# Designing a minibinder for a Xanthobacter DUF2249 protein

The target is a DUF2249 domain-containing protein from Xanthobacter, possibly one domain of it: MQLLLPDPIDVREIPARIRHVTNLSILDQLKPGEAVRIVNGHDPLPLRLQMEAVHGAAFSWTYVEQGPEVWQIEIGRLGAAGSGSDPGDTGDLPPGPSCTCGGH

The starting binder has 67 residues: PSEEEEKKIDREIDIMAPYLYKQMPPKTAKKLIKLYKFMAKRALKDGDEEKVKKLLEFFKIIVEENA

Modelled complex:
Amino acid sequence: MQLLLPDPIDVREIPARIRHVTNLSILDQLKPGEAVRIVNGHDPLPLRLQMEAVHGAAFSWTYVEQGPEVWQIEIGRLGAAGSGSDPGDTGDLPPGPSCTCGGH
Amino acid sequence: PSEEEEKKIDREIDIMAPYLYKQMPPKTAKKLIKLYKFMAKRALKDGDEEKVKKLLEFFKIIVEENA
């Protein structure tokens, strides 16, 4: 994962009323393979639940630090660049090199 | 032309930046401003005008929640 910023964003310093919009707008702009780190004073479960509700499993959630005073999370956009993970376009993407090892 | 639109992005974000500084410590505001400028200019260079519009709208929402 590539970090979009070298330093984490401290959401404790972002007013609560705009915190969700700020976090969601940043997540919406991450490209596959990019990540952002946030710092919070507690486990930001509401943000995690909202991310999962809006974006589903497209994002990863990794605890870099798990409190009790400081919580740091890395949120990454999953997916392969140039791979069509959305079946709405076509149901059959060109496979990778040669492999039909669909079993094991 | 993309250079004129890049200047417009910078100007639009810079106009709104003082509202962000009012809401949070300068370090955090600087990070967000830098990030939004980077993301919007990247989207512009990628030719993704919809992302540019979305980014500017999100930034506007962030600052207008207090205005």

The site combines target loops (including L4, L5, D7–D10, E13's neighbours I14 and P15, R17 and K31) with a helical face (V21, T22, S25, I26, Q29). The binder meets it mainly through its second and third helices. All structures and outcomes here are predictions, with no binding experiments behind them.

Substitutions always refer to the binder. Each variant is built on and compared with the baseline, the best design so far.

## Helix 2 and the flanking loops

Problem: Is the Q23D, L32F, Y36F, F38Y variant predicted to out-bind the baseline?

Solution: No, it ties. On helix 2, F32 and Y38 keep their predecessors' nonpolar contacts, while F36 lacks the hydroxyl that hydrogen-bonds to target S25. D23, on helix 1, lets go of target P15. Together, these losses appear tolerable.

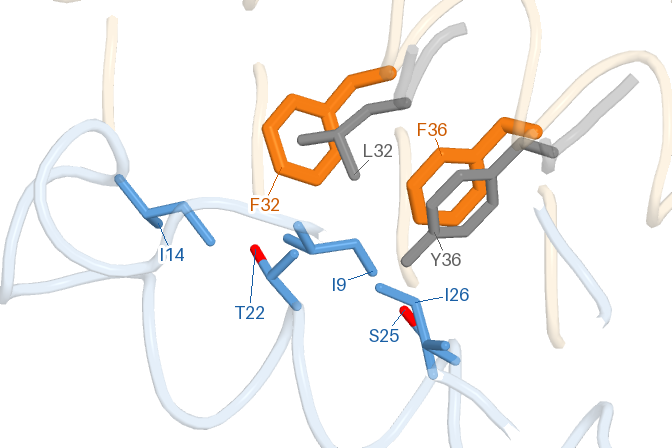
L32F and Y36F near target I9, I14, T22 and S25, with old side chains gray, new ones orange and target residues blue. Only one of the repeated predictions is pictured each time, with dashes for its possible hydrogen bonds; the text follows the consensus of the predictions, so the two can differ.

Problem: Determine whether predicted binding rises after Q23E, P25Y, I62H and N66E.

Solution: No, it stays flat. Binder E23 and E66 form salt bridges with target R17, H62 on helix 3 hydrogen-bonds to its backbone, and Y25 keeps the loop's contact with target E13. Exposed charge pairs compete with water, which may explain the tie.

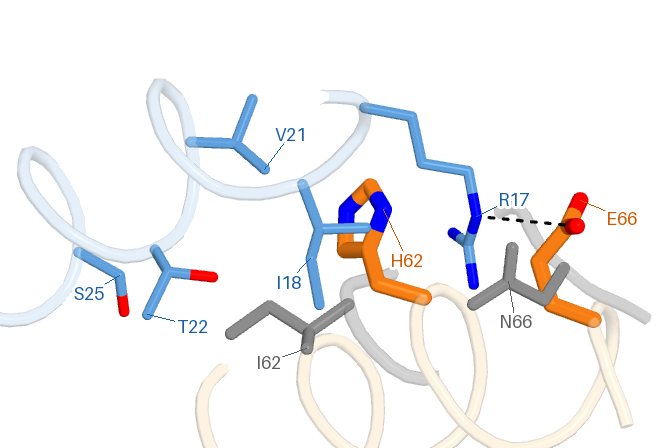
I62H and N66E beside target R17, I18 and V21.

Problem: Describe the predicted binding consequence of P25A with K31Q.

Solution: None. Binder Q31, on helix 2, trades a hydrogen bond to the backbone of target P8 for one to that of D10. The small A25 only grazes target E13.

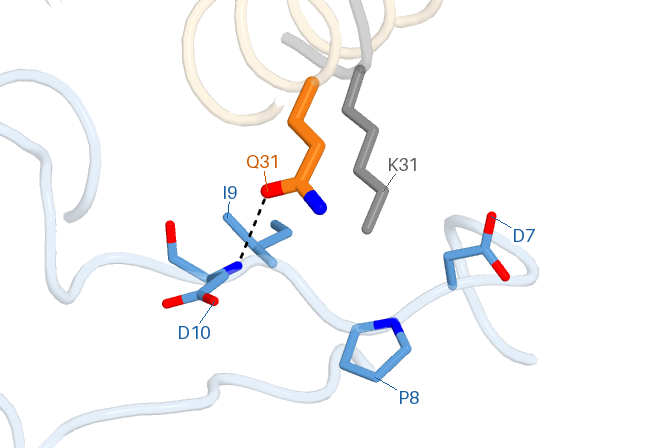
K31Q beside target D7, P8, I9 and D10.

## Helix 3 and the target's helical face

Problem: Can the L32N, L55E variant out-bind the baseline in the model?

Solution: No, it ties. N32 abandons nonpolar contacts with target I9, I14 and T22 and hydrogen-bonds to the backbone of target E13. On helix 3, E55 leaves target Q29 to bond with S25. The binder shifts position, and new polar contacts may offset those lost.

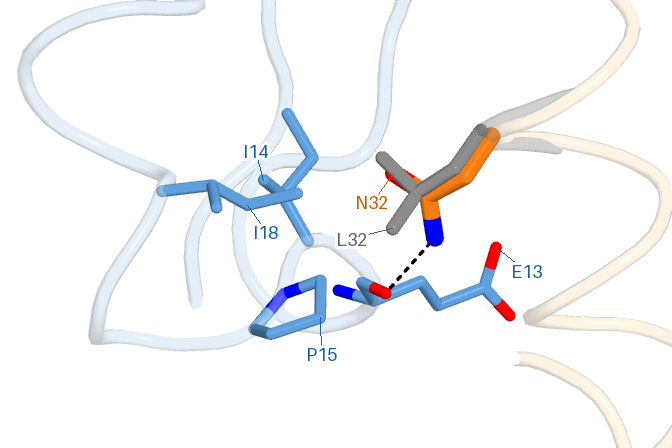
L32N near target E13, I14, P15 and I18, with the old binder overlaid on the new pose.

Problem: Determine whether computed binding rises after L55I and F58T.

Solution: Yes, it rises, and this variant becomes the baseline. On helix 3, I55 still rests against target Q29, while the smaller T58 keeps target S25 but loses V21. The contacts do not explain the gain.

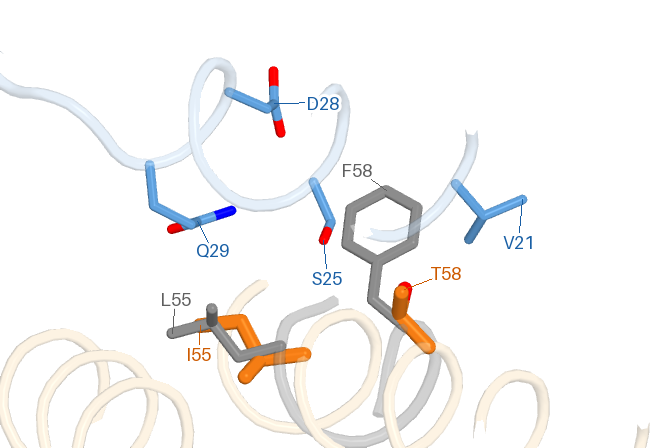
F58T and L55I facing target V21, S25 and Q29.

## Helix 2 around target I26 and Q29

Problem: Describe the predicted binding consequence of L35I, M39Y, K51T and A67Q.

Solution: Improvement, and all four are kept. Where binder M39 touched only target Q29, Y39 also reaches L4 and I26 and hydrogen-bonds to the I26 backbone. I35 loses target L5, T51 on helix 3 draws back from target Q29, and terminal Q67 stays clear. Tyrosine's broad ring and hydroxyl are a plausible, though not isolated, cause.

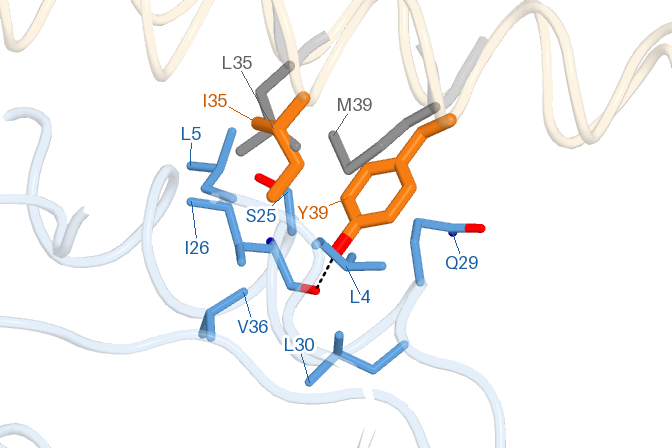
L35I and M39Y among target L4, L5, I26 and Q29.

Problem: Is the Y39R, T51V variant expected to out-bind the baseline?

Solution: No, it falls far short. R39 hydrogen-bonds to the backbone of target Q29 but gives up L4 and I26, and V51 makes no lasting contact. A charged chain probably covers this nonpolar patch poorly.

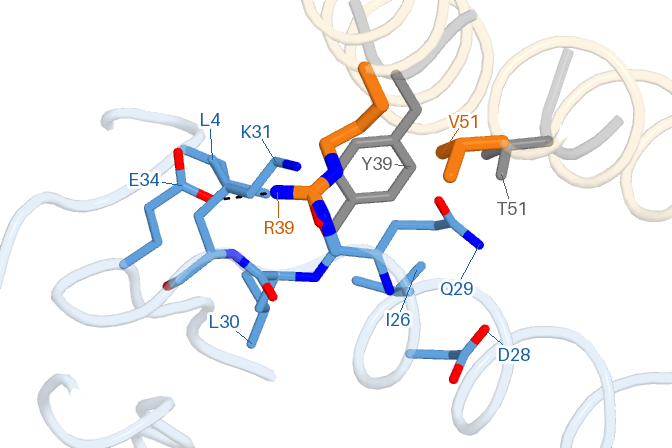
Y39R and T51V near target L4, I26 and Q29.

Problem: Determine whether predicted binding rises after I35S, F38N, Y39K and I61R.

Solution: No, it falls sharply, and the binder cannot be placed reliably. Polar side chains replace those covering target L4 and I26, likely dismantling the hydrophobic centre. Binder I61, on helix 3, had no stable contact to lose.

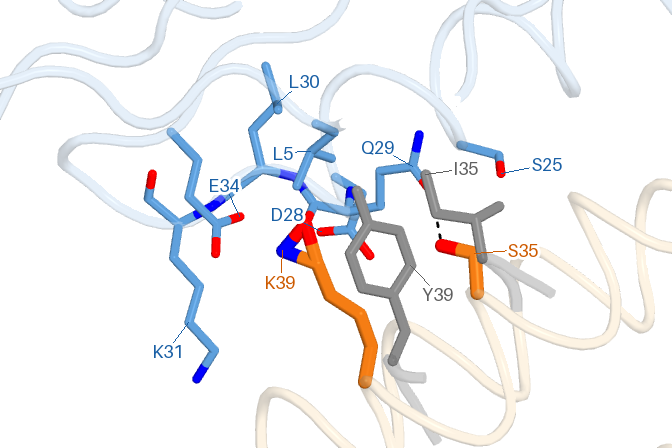
Y39K and I35S, with target L5, S25, Q29 and K31.

## The target's N-terminal loop and K31

Problem: Describe the predicted binding consequence of K31A with L32R.

Solution: Decline, a steep one, with no trustworthy binding geometry. Binder K31 lay along target L5 and I9 and bonded to the P8 backbone, which alanine's side chain cannot do. Position 32, facing target I9 and T22, has tolerated phenylalanine and asparagine, but a long, charged arginine may be harder to accommodate.

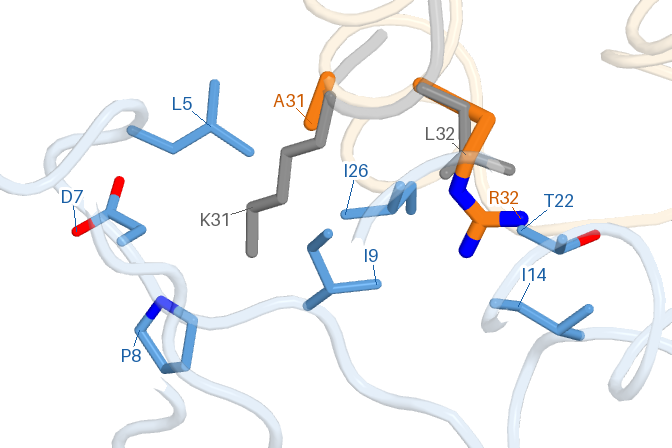
L32R and K31A overlaid on the earlier pose, near target L5, P8, I9 and T22.

Problem: Can the K31Q, F38L variant out-bind the baseline in the model?

Solution: Yes, it can, and it becomes the baseline. Q31 keeps lysine's contacts and adds a hydrogen bond to the backbone of target D7, whose side chain now pairs with binder K27. L38 still covers target L4. Glutamine's amide seems suited to exposed backbone, though its earlier tie suggests that context matters.

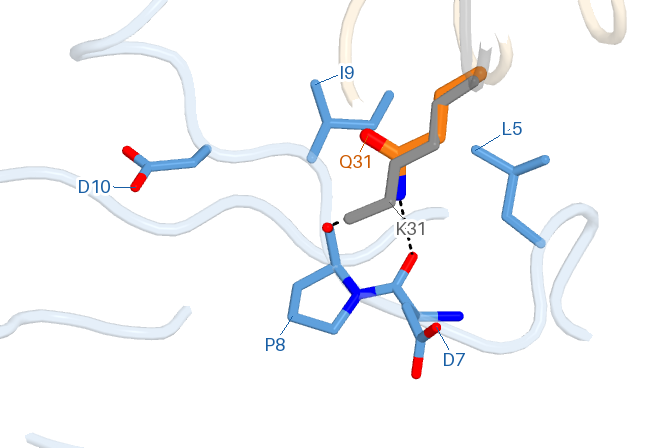
K31Q against target L5, D7, P8 and I9.

Problem: Determine whether computed binding rises after E12F, I15E, D46E and E64L.

Solution: Yes, it rises, and all four carry forward. On helix 2, E46 preserves aspartate's salt bridge with target K31. Binder positions 12 and 15 (helix 1) and 64 (helix 3) lie off the interface, so the contacts leave this gain unexplained.

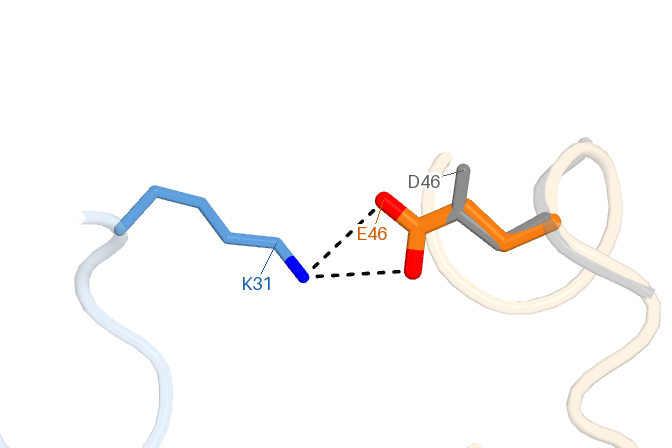
D46E beside target K31.

Problem: Describe the predicted binding consequence of I35Y with E46R.

Solution: Decline, and a large one. Binder R46 replaces the salt bridge to target K31 with a like-charge encounter. Bulky Y35 reaches target L4, I9 and V36 but leaves I26, and binder K27 loses target D7. Repulsion, crowding or both could be responsible.

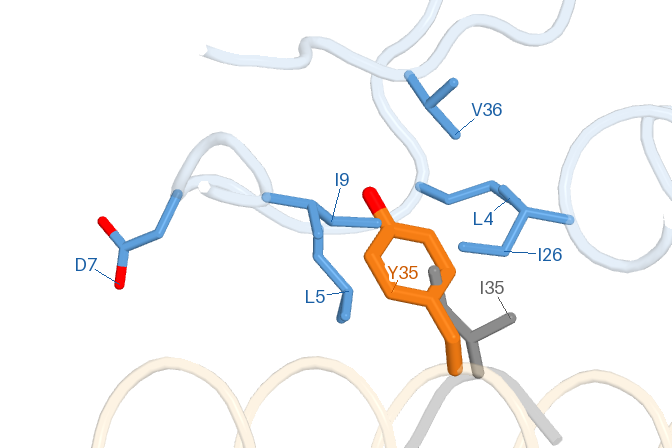
I35Y among target L4, L5, I9, I26 and V36.

## Around target L4, L5 and I26

Problem: Is the Y39K, I62R variant predicted to out-bind the baseline?

Solution: No, it falls far short. K39 bonds to target S25 but, like arginine, leaves L4 and I26. R62 keeps target V21 and loses T22, and the salt bridge to target K31 disappears. Reduced nonpolar coverage is a likely cost.

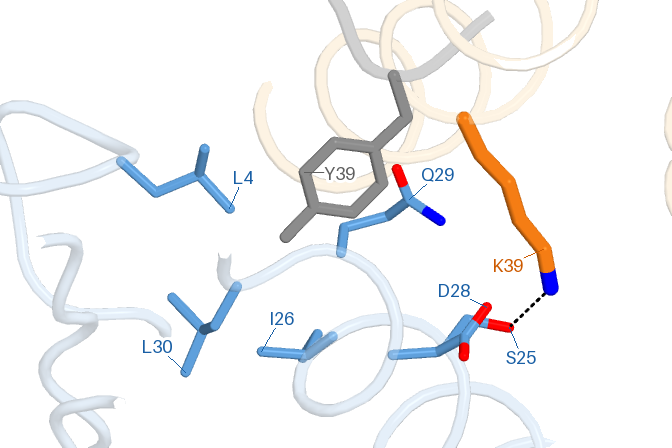
Y39K near target L4, S25, I26 and Q29.

Problem: Determine whether predicted binding rises after T28A and I35L.

Solution: No, it falls steeply. On helix 2, A28 scarcely reaches target E13, which threonine leaned against. L35 keeps target L5 and I26 and even adds L4. The contacts hardly account for so large a drop.

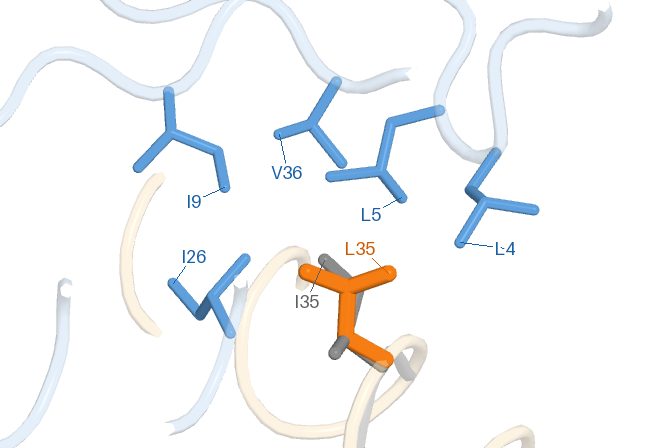
I35L beside target L4, L5 and I26.

Problem: Describe the predicted binding consequence of L20A with K34Y.

Solution: Improvement, giving a new baseline. On helix 2, Y34 lies against target L5 as lysine did, and a ring may cover that leucine better. Binder position 20, on helix 1, stays off the interface, so its share is unknown.

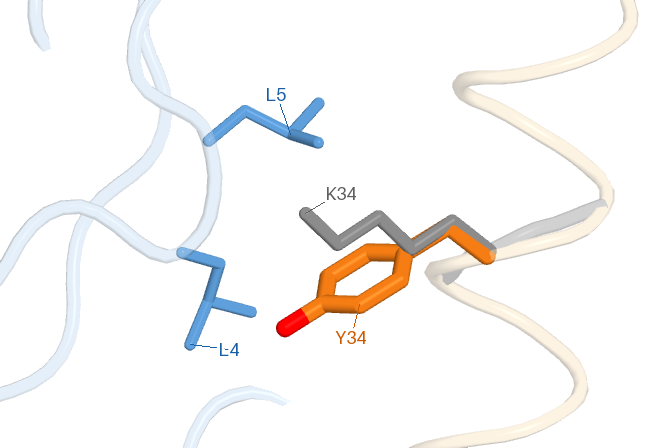
K34Y beside target L4 and L5.

Problem: Is the Q31K, Y34R variant expected to out-bind the baseline?

Solution: No, it falls short. Both new side chains still touch target L5, but binder K31 lacks glutamine's bond to the target D7 backbone, and binder K27 loses its salt bridge to D7. A looser hold on this loop may explain the decline.

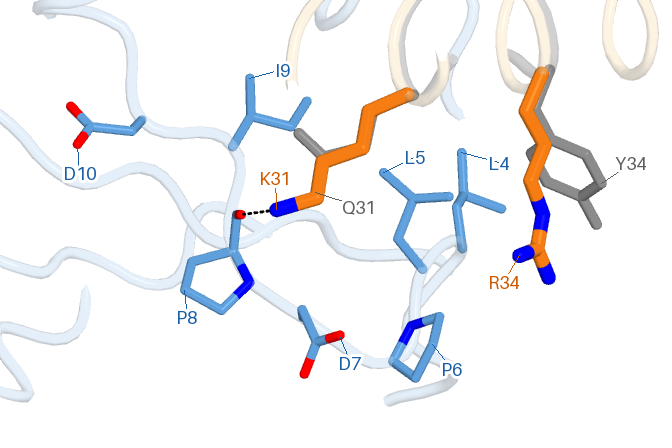
Q31K and Y34R along the target loop from L4 to D10.

Problem: Determine whether computed binding rises after T28N and Y39L.

Solution: No, it falls sharply. N28 stays on target E13 and adds a bond to the D10 backbone, but binder K27 loses target D7. L39 retains only target Q29, suggesting that hydrophobicity alone cannot replace tyrosine's reach and hydroxyl.

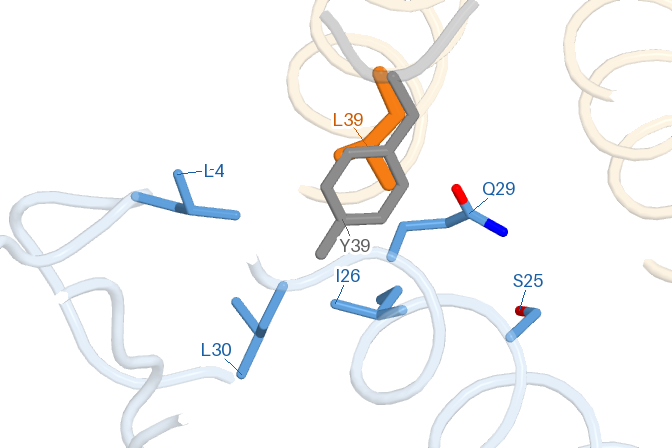
Y39L near target L4, I26 and Q29.

## What the target wants

The best design is the baseline reached with L20A and K34Y. It is predicted to bind far better than the start, with a confidently modelled interface: PSEEEEKKIDRFIDEMAPYAYKQMPPKTAKQLIYIYKLYAKRALKEGDEETVKKILETFKIIVLENQ

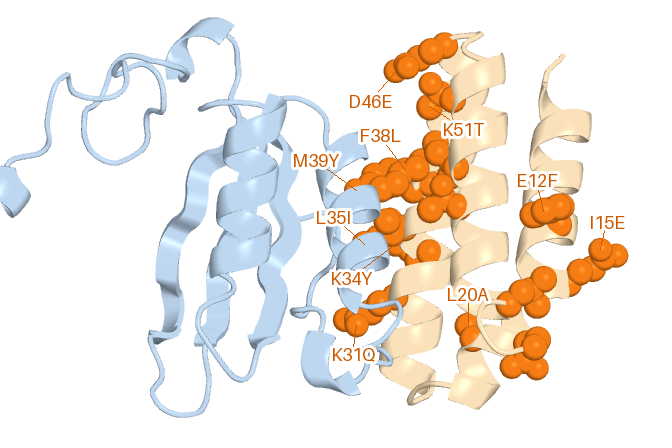
The final complex, with the target pale blue, the binder pale orange and side chains changed from the start as orange spheres.

The predictions favor a nonpolar centre on binder helix 2: tyrosine at 39, spanning target L4, I26 and Q29, with I35, L38 and Y34 covering target L4, L5 and I26 between them. Around it, they favor binder Q31 for the target's D7–P8 backbone, K27 for target D7, T28 against target E13, and an acid at 46 for target K31. Binder R42 pairs with target E34, while I55 and I62 rest on the target's helical face.

They argue against replacing binder Y39, changing the shape of I35, or placing arginine at 32 or 46, and extra salt bridges to target R17 bring no evident gain. Since every variant combines substitutions, these preferences remain inferences.